Side-chain preferences of a minibinder against a bacterial Asn/Gln amidotransferase domain-containing protein

The target was a bacterial Asn/Gln amidotransferase domain-containing protein, or possibly one domain of it. Its site was mostly helical and mixed hydrophobic side chains with charged ones.

Target sequence: MLLQALQTEVTQALKSGDRVRVETLRFLLSAIRNSAIAKYGNKGQEAMTDEDVLEVIKKQVKTHRESIEAFASAGRQELANTEKAQLAILESYLPKQVSDEDIKKILEPVVASGEKNFGLLMGQAMKAVKGQADGGRVSAILKQMLQIPQG

Starting minibinder, 63 residues: SEDEELMQDPSRAFKLFQELVEAGKGTLEELFFAVADKAPKAEGIQNMFYRIVALLLFKKANQ

The predicted pose of the binder on its target:
Amino acid sequence: MLLQALQTEVTQALKSGDRVRVETLRFLLSAIRNSAIAKYGNKGQEAMTDEDVLEVIKKQVKTHRESIEAFASAGRQELANTEKAQLAILESYLPKQVSDEDIKKILEPVVASGEKNFGLLMGQAMKAVKGQADGGRVSAILKQMLQIPQG
Amino acid sequence: SEDEELMQDPSRAFKLFQELVEAGKGTLEELFFAVADKAPKAEGIQNMFYRIVALLLFKKANQ
């Protein structure tokens, strides 16, 4: 159960003095509690599934990636570096990330289906990758495989 | 306190800053840099809160 593992990881990070991990996971656990209340009301965190927890993690991963770009573009590289460190911690709890080449192999049957509607292909592609890559990454690779102009 | 709750909800803080800009009390860019400067001075969850508010201000300013 992912939620219980994250709670244990906070305790372990405290013992090892890994302050960045403690801060990252405490913020994540706060967001999980808020999500649990929003989704399940009085049942709270006891009703949260591993899928629910992964969705919170994925949302924070996206936010960290956006922050890296924002802070770097604004000349605040030290803030971008803080975001990168926390991003790496959060990514370690996601399903393993696969290479672009692995994604292309997974998507070969989708592209070979003969389907021409990009929305339908995108839906099939997302099912095929089984959460191993985000939608933006899948979309970019799918467009590349279909030789659609970037733009 | 209400201040504590506001600091725990970046979307509410961002909306307050938006309202201040609309009332002529600064620009989104000025607020972005002010909030970004606060982040390294804070610890733990407050540091993260400030970085998220700064992101929201940046995104709005570059919309």

Initially, binder helix 2 lay against target F71, A74, R76 and L79, while helix 3 met target F27, T63, E66, A70, F71, E83 and Q86. Every structure and outcome here came from computation, and nothing was measured. Each design made one binder substitution in the parent sequence, meaning the best so far, and was compared with it.

1. L55Q was predicted to be strongly deleterious. The leucine on helix 3 had rested against target T63 and E66, and with glutamine the binder could not be placed reliably. A polar amide was probably a poor replacement for that nonpolar packing, and L55 stayed.

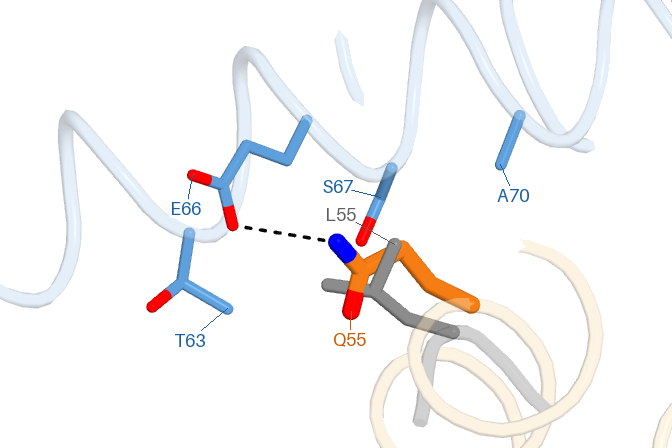
L55Q beside target T63, E66, S67 and A70, with the old side chain in gray, the new one in orange and target residues in blue. Here and below, any dashes link polar atoms that lie close in one sampled model; the text counts only contacts that most of the models share.

2. L6Y was predicted to be beneficial and entered the parent sequence. Neither leucine nor tyrosine at this helix 1 position touched the target consistently, so the contacts did not explain the gain.

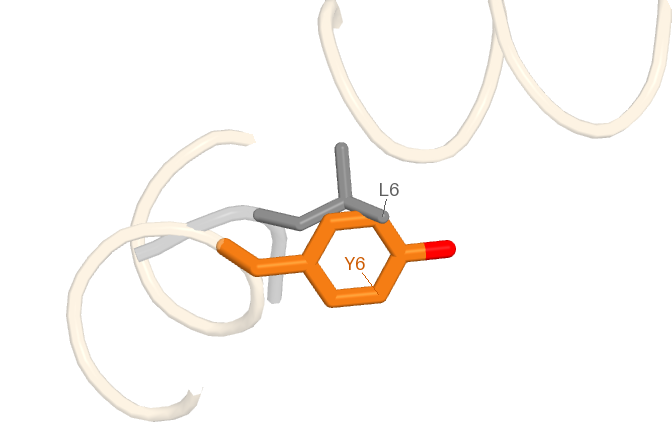
L6Y, with no target residue near enough to be drawn.

3. For R51Y, the prediction was strongly deleterious. On helix 3, arginine had packed against target F71 and E83, formed a salt bridge with E83 and hydrogen-bonded to Q86. The tyrosine design had no dependable binding mode, plausibly because a neutral ring could not replace the charge pairing. It was discarded.

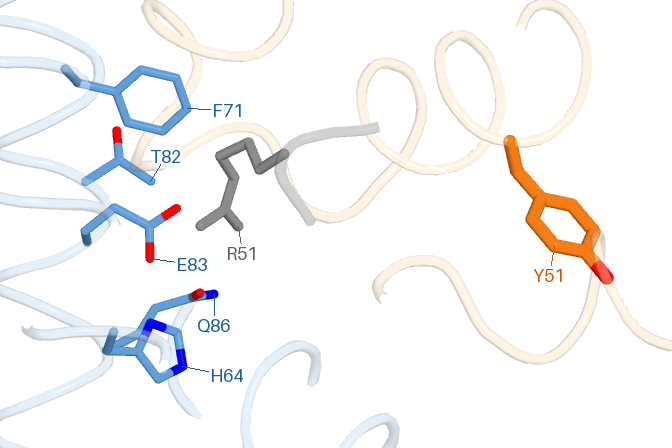
R51Y laid onto the earlier design's pose, near target F71, E83 and Q86.

4. R51T was also predicted to be strongly deleterious, so arginine remained. The model gave no trustworthy placement for this design. Threonine can form hydrogen bonds, but it is uncharged and was probably too short to reach target E83 and Q86 as arginine had.

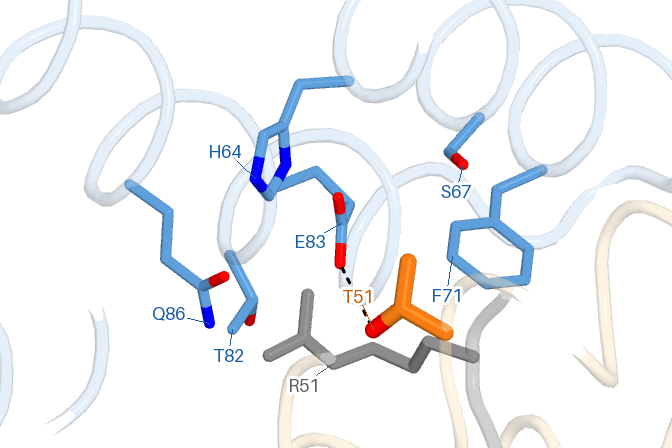
R51T with target residues including F71, T82, E83 and Q86.

5. F32I, on helix 2, was predicted to be highly deleterious and was dropped. Phenylalanine had lain against target F71 and A74, whereas isoleucine left the complex uncertain. Since both are hydrophobic, the reach and flat face of the ring seemed to matter here.

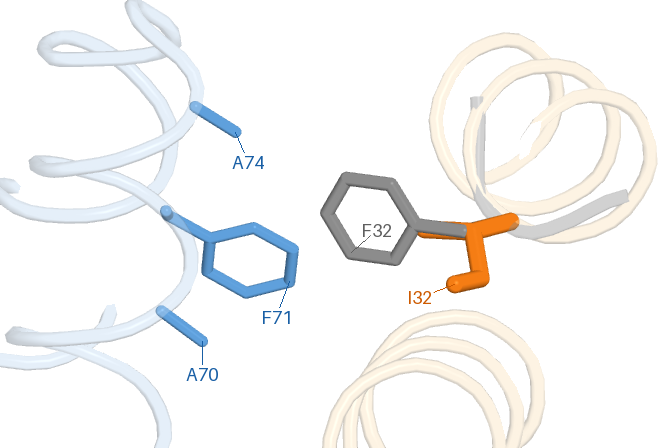
F32I superimposed on the earlier design's pose, beside target A70, F71 and A74.

6. The charge reversal D37K was predicted to be strongly deleterious. The helix 2 aspartate had formed a salt bridge with R76 in a target loop, and no reliable arrangement emerged with lysine. Attraction had probably become repulsion. The parent sequence kept D37.

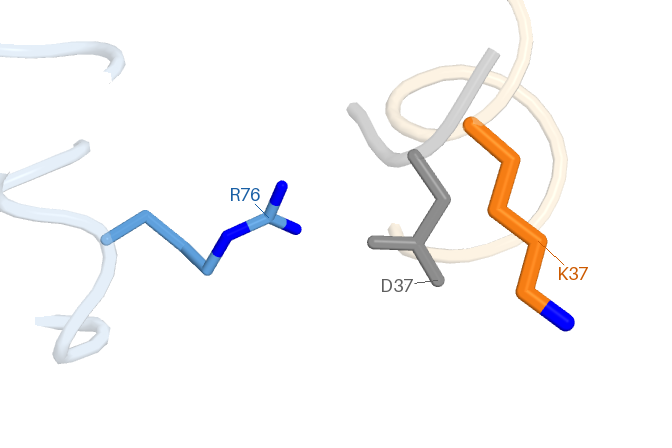
D37K laid onto the earlier design's pose, next to target R76.

7. F49G was predicted to be deleterious and was not retained. Neither residue made a persistent target contact, so the interface offered no direct explanation. Flexible glycine may have destabilized helix 3 or removed packing within the binder.

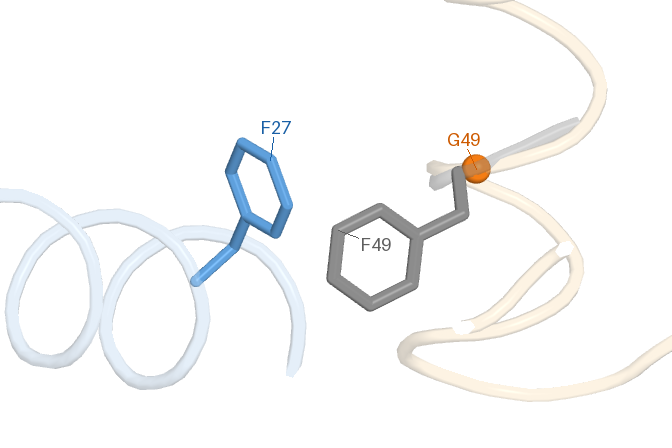
F49G with target F27.

8. R51E gave a strongly deleterious prediction and was set aside. Where arginine had paired with target E83, glutamate would have brought like charges together, and the binder's position became uncertain. Because tyrosine and threonine had also fared badly, loss of arginine's interactions was a likelier common cause than repulsion alone.

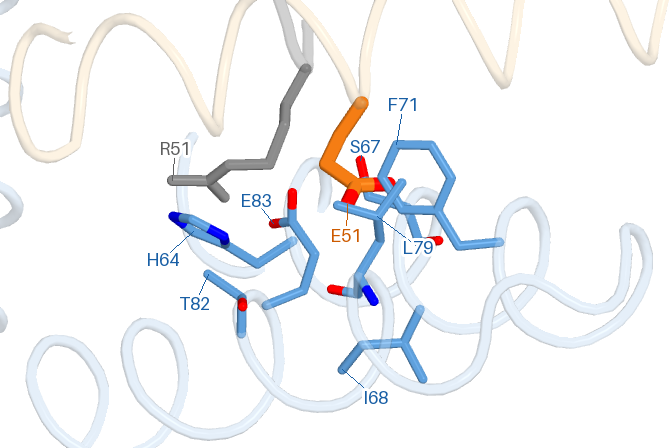
R51E overlaid on the earlier design's pose, near target F71, L79, T82 and E83.

9. F33N was predicted to be beneficial and was carried forward. This helix 2 position exchanged packing against target A74 for a hydrogen bond to target R76, and binder R51 gained contact with target L79. A small hydrogen-bond acceptor apparently suited the loop arginine better than a large hydrophobic ring.

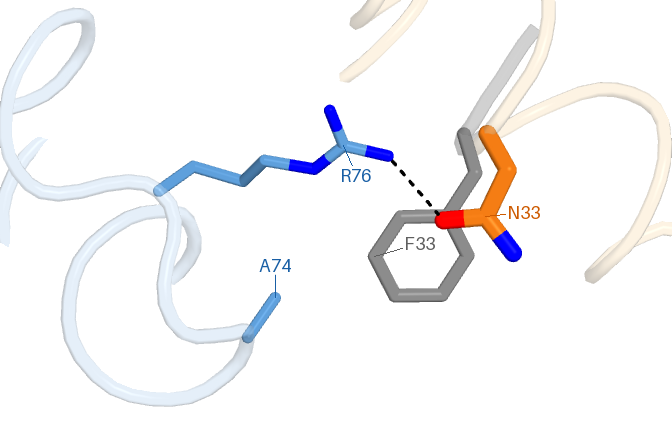
F33N beside target A74 and R76.

10. A54P was predicted to be severely deleterious, leaving the parent sequence unchanged. Alanine had sat against target F71, but the proline design could not be positioned with confidence. Proline lacks the backbone NH used in helical hydrogen bonding and probably distorted helix 3.

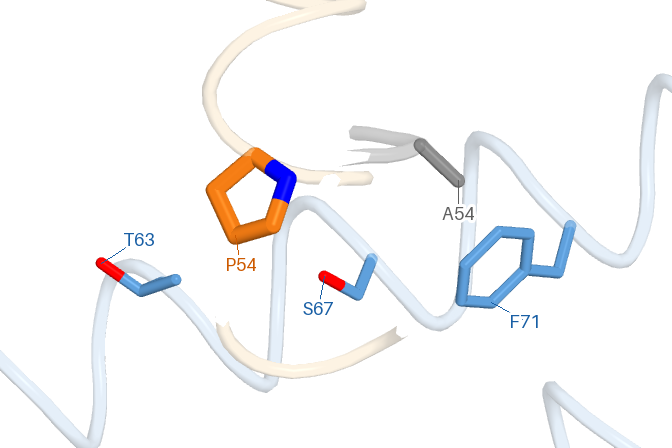
A54P laid onto the earlier design's pose, with target T63, S67 and F71.

11. Near the end of helix 3, K59M was predicted to be strongly deleterious. Lysine had made a salt bridge with target E66, which methionine only grazed. The two side chains have similar lengths, pointing to the lost charge as the cause. K59 was retained.

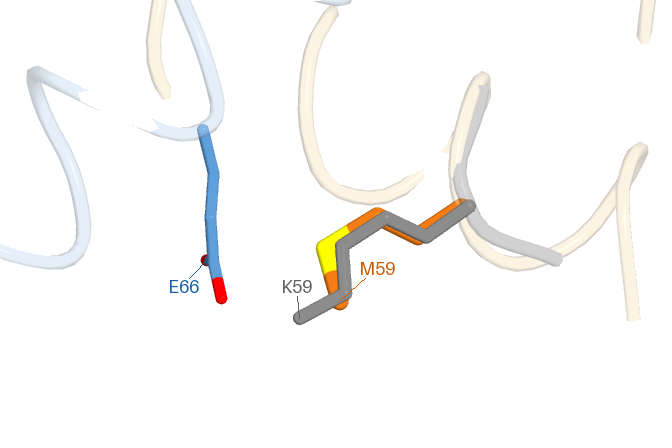
K59M next to target E66.

12. P40E was predicted to be beneficial and joined the parent sequence. Proline had touched target L79; glutamate kept that contact and added both packing and a salt bridge with target R76. Further away, binder Q8 gained packing against target R26 and a backbone hydrogen bond to target S30, while binder D9 hydrogen-bonded to target N34. The new charge pair probably helped, and removing proline may also have relaxed helix 2.

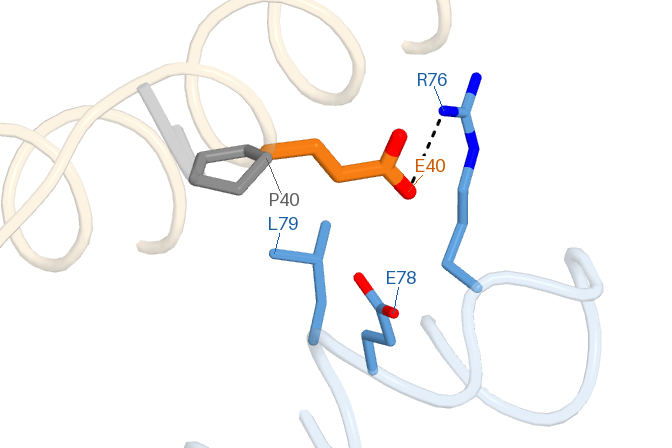
P40E with target R76, E78 and L79.

13. A36F was predicted to be strongly deleterious and was rejected. In the parent sequence, this helix 2 alanine fitted against target R76, while phenylalanine yielded no convincing complex. There was probably too little room for a ring.

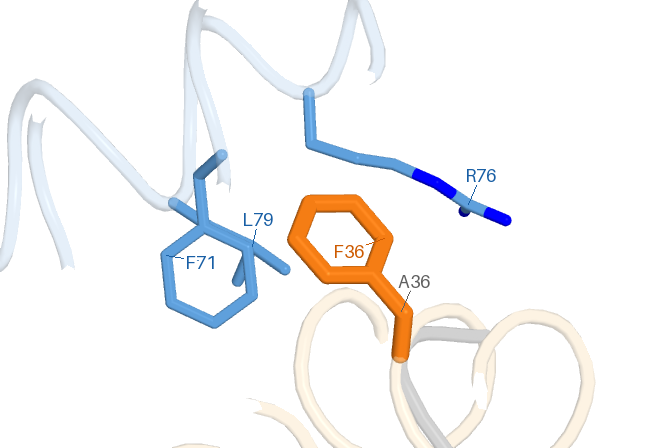
A36F superimposed on the earlier design's pose, near target F71, R76 and L79.

14. P10N was predicted to be neutral, so proline stayed. On helix 1, it had packed against target F27, S30 and A31, whereas asparagine merely brushed F27. Binder Q8 and D9 lost their contacts with target R26, S30 and N34, but binder E2 gained a salt bridge to target R26, and binder Y6 settled against target R26 and F27. These changes may have cancelled out.

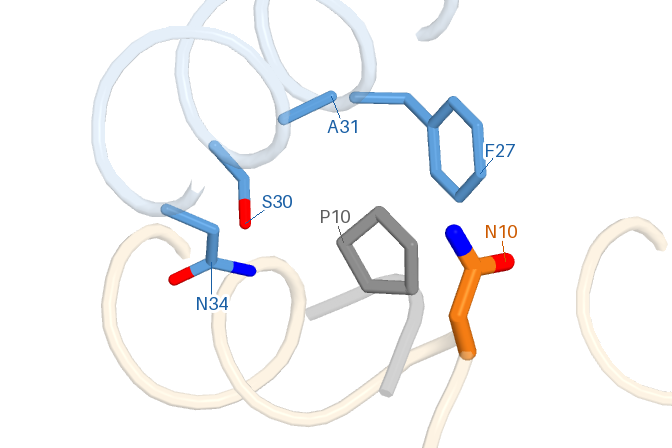
P10N beside target F27, S30, A31 and N34.

15. R51Y, repeated in the updated parent sequence, was again predicted to be strongly deleterious and was not kept. This time tyrosine preserved the packing against target F71, L79, T82 and E83, but lacked the E83 salt bridge and Q86 hydrogen bond. Binder I45 and M48 gained contacts with target F27 and T24, respectively, while binder Q8, P10 and A36 lost packing against target R26, S30 and R76. Despite those accompanying shifts, the result suggested that packing alone could not replace arginine's polar interactions.

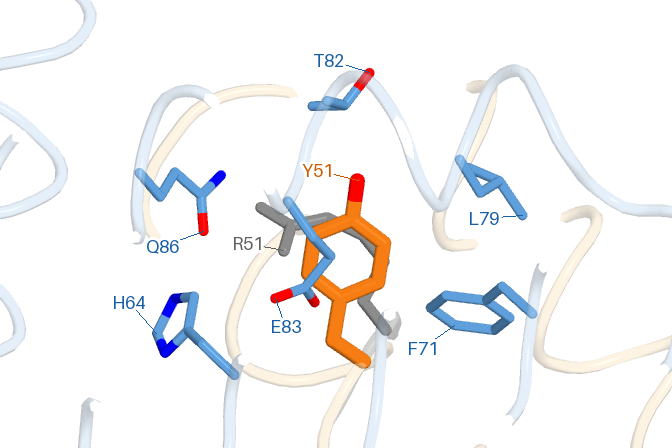
R51Y among target F71, L79, T82, E83 and Q86.

16. D9L was predicted to be beneficial and was adopted. The helix 1 position gave up a hydrogen bond to target N34 and packed against target F27 instead. Binder E2 and D3 gained salt bridges with target R26, which binder Y6 also contacted. Meanwhile, binder Q8 lost its contacts with target R26 and S30, and binder P10 no longer met S30. Covering the aromatic ring with leucine probably helped, although its effect could not be separated from the other rearrangements.

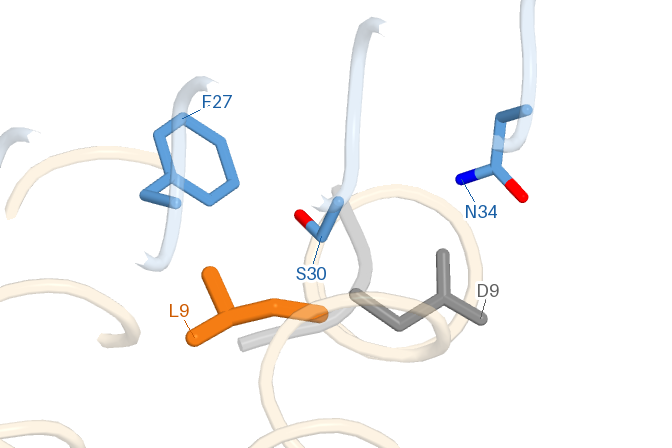
D9L with target F27, S30 and N34.

The best design overall combined L6Y, D9L, F33N and P40E. It was predicted to be far better than the start, with a confidently modelled interface.

Final sequence: SEDEEYMQLPSRAFKLFQELVEAGKGTLEELFNAVADKAEKAEGIQNMFYRIVALLLFKKANQ

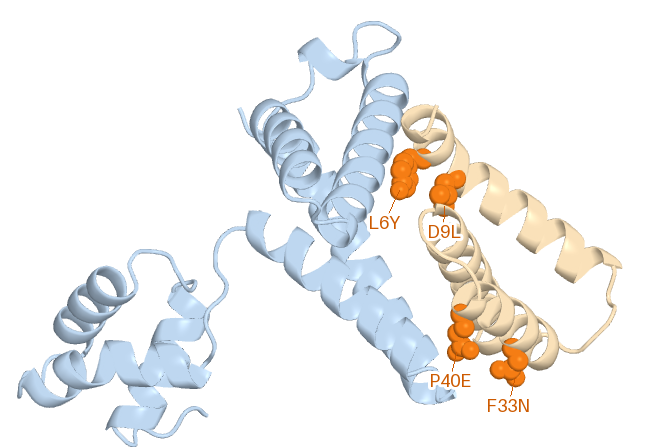
The final complex, with the target in pale blue, the binder in pale orange and side chains that differ from the start as orange spheres.

Taken together, the predictions favored close packing around target F71, flanked by complementary charges. On binder helix 3, that meant arginine at 51 for target E83 and Q86, helix-compatible alanine at 54, nonpolar leucine at 55, and positive lysine at 59 for target E66. On helix 2, they favored an aromatic ring at 32 and, around target R76, a hydrogen-bonding residue at 33, a small one at 36, and acids at 37 and 40. On helix 1, they preferred tyrosine at 6 and leucine at 9, both of which ended up against target F27, with binder E2 and D3 paired to target R26.

The predictions argued against removing or reversing the binder charges facing target E66, R76 and E83. They also disfavored losing the ring at binder position 32, adding bulk at 36, making 55 polar, or placing glycine at 49 or proline at 54.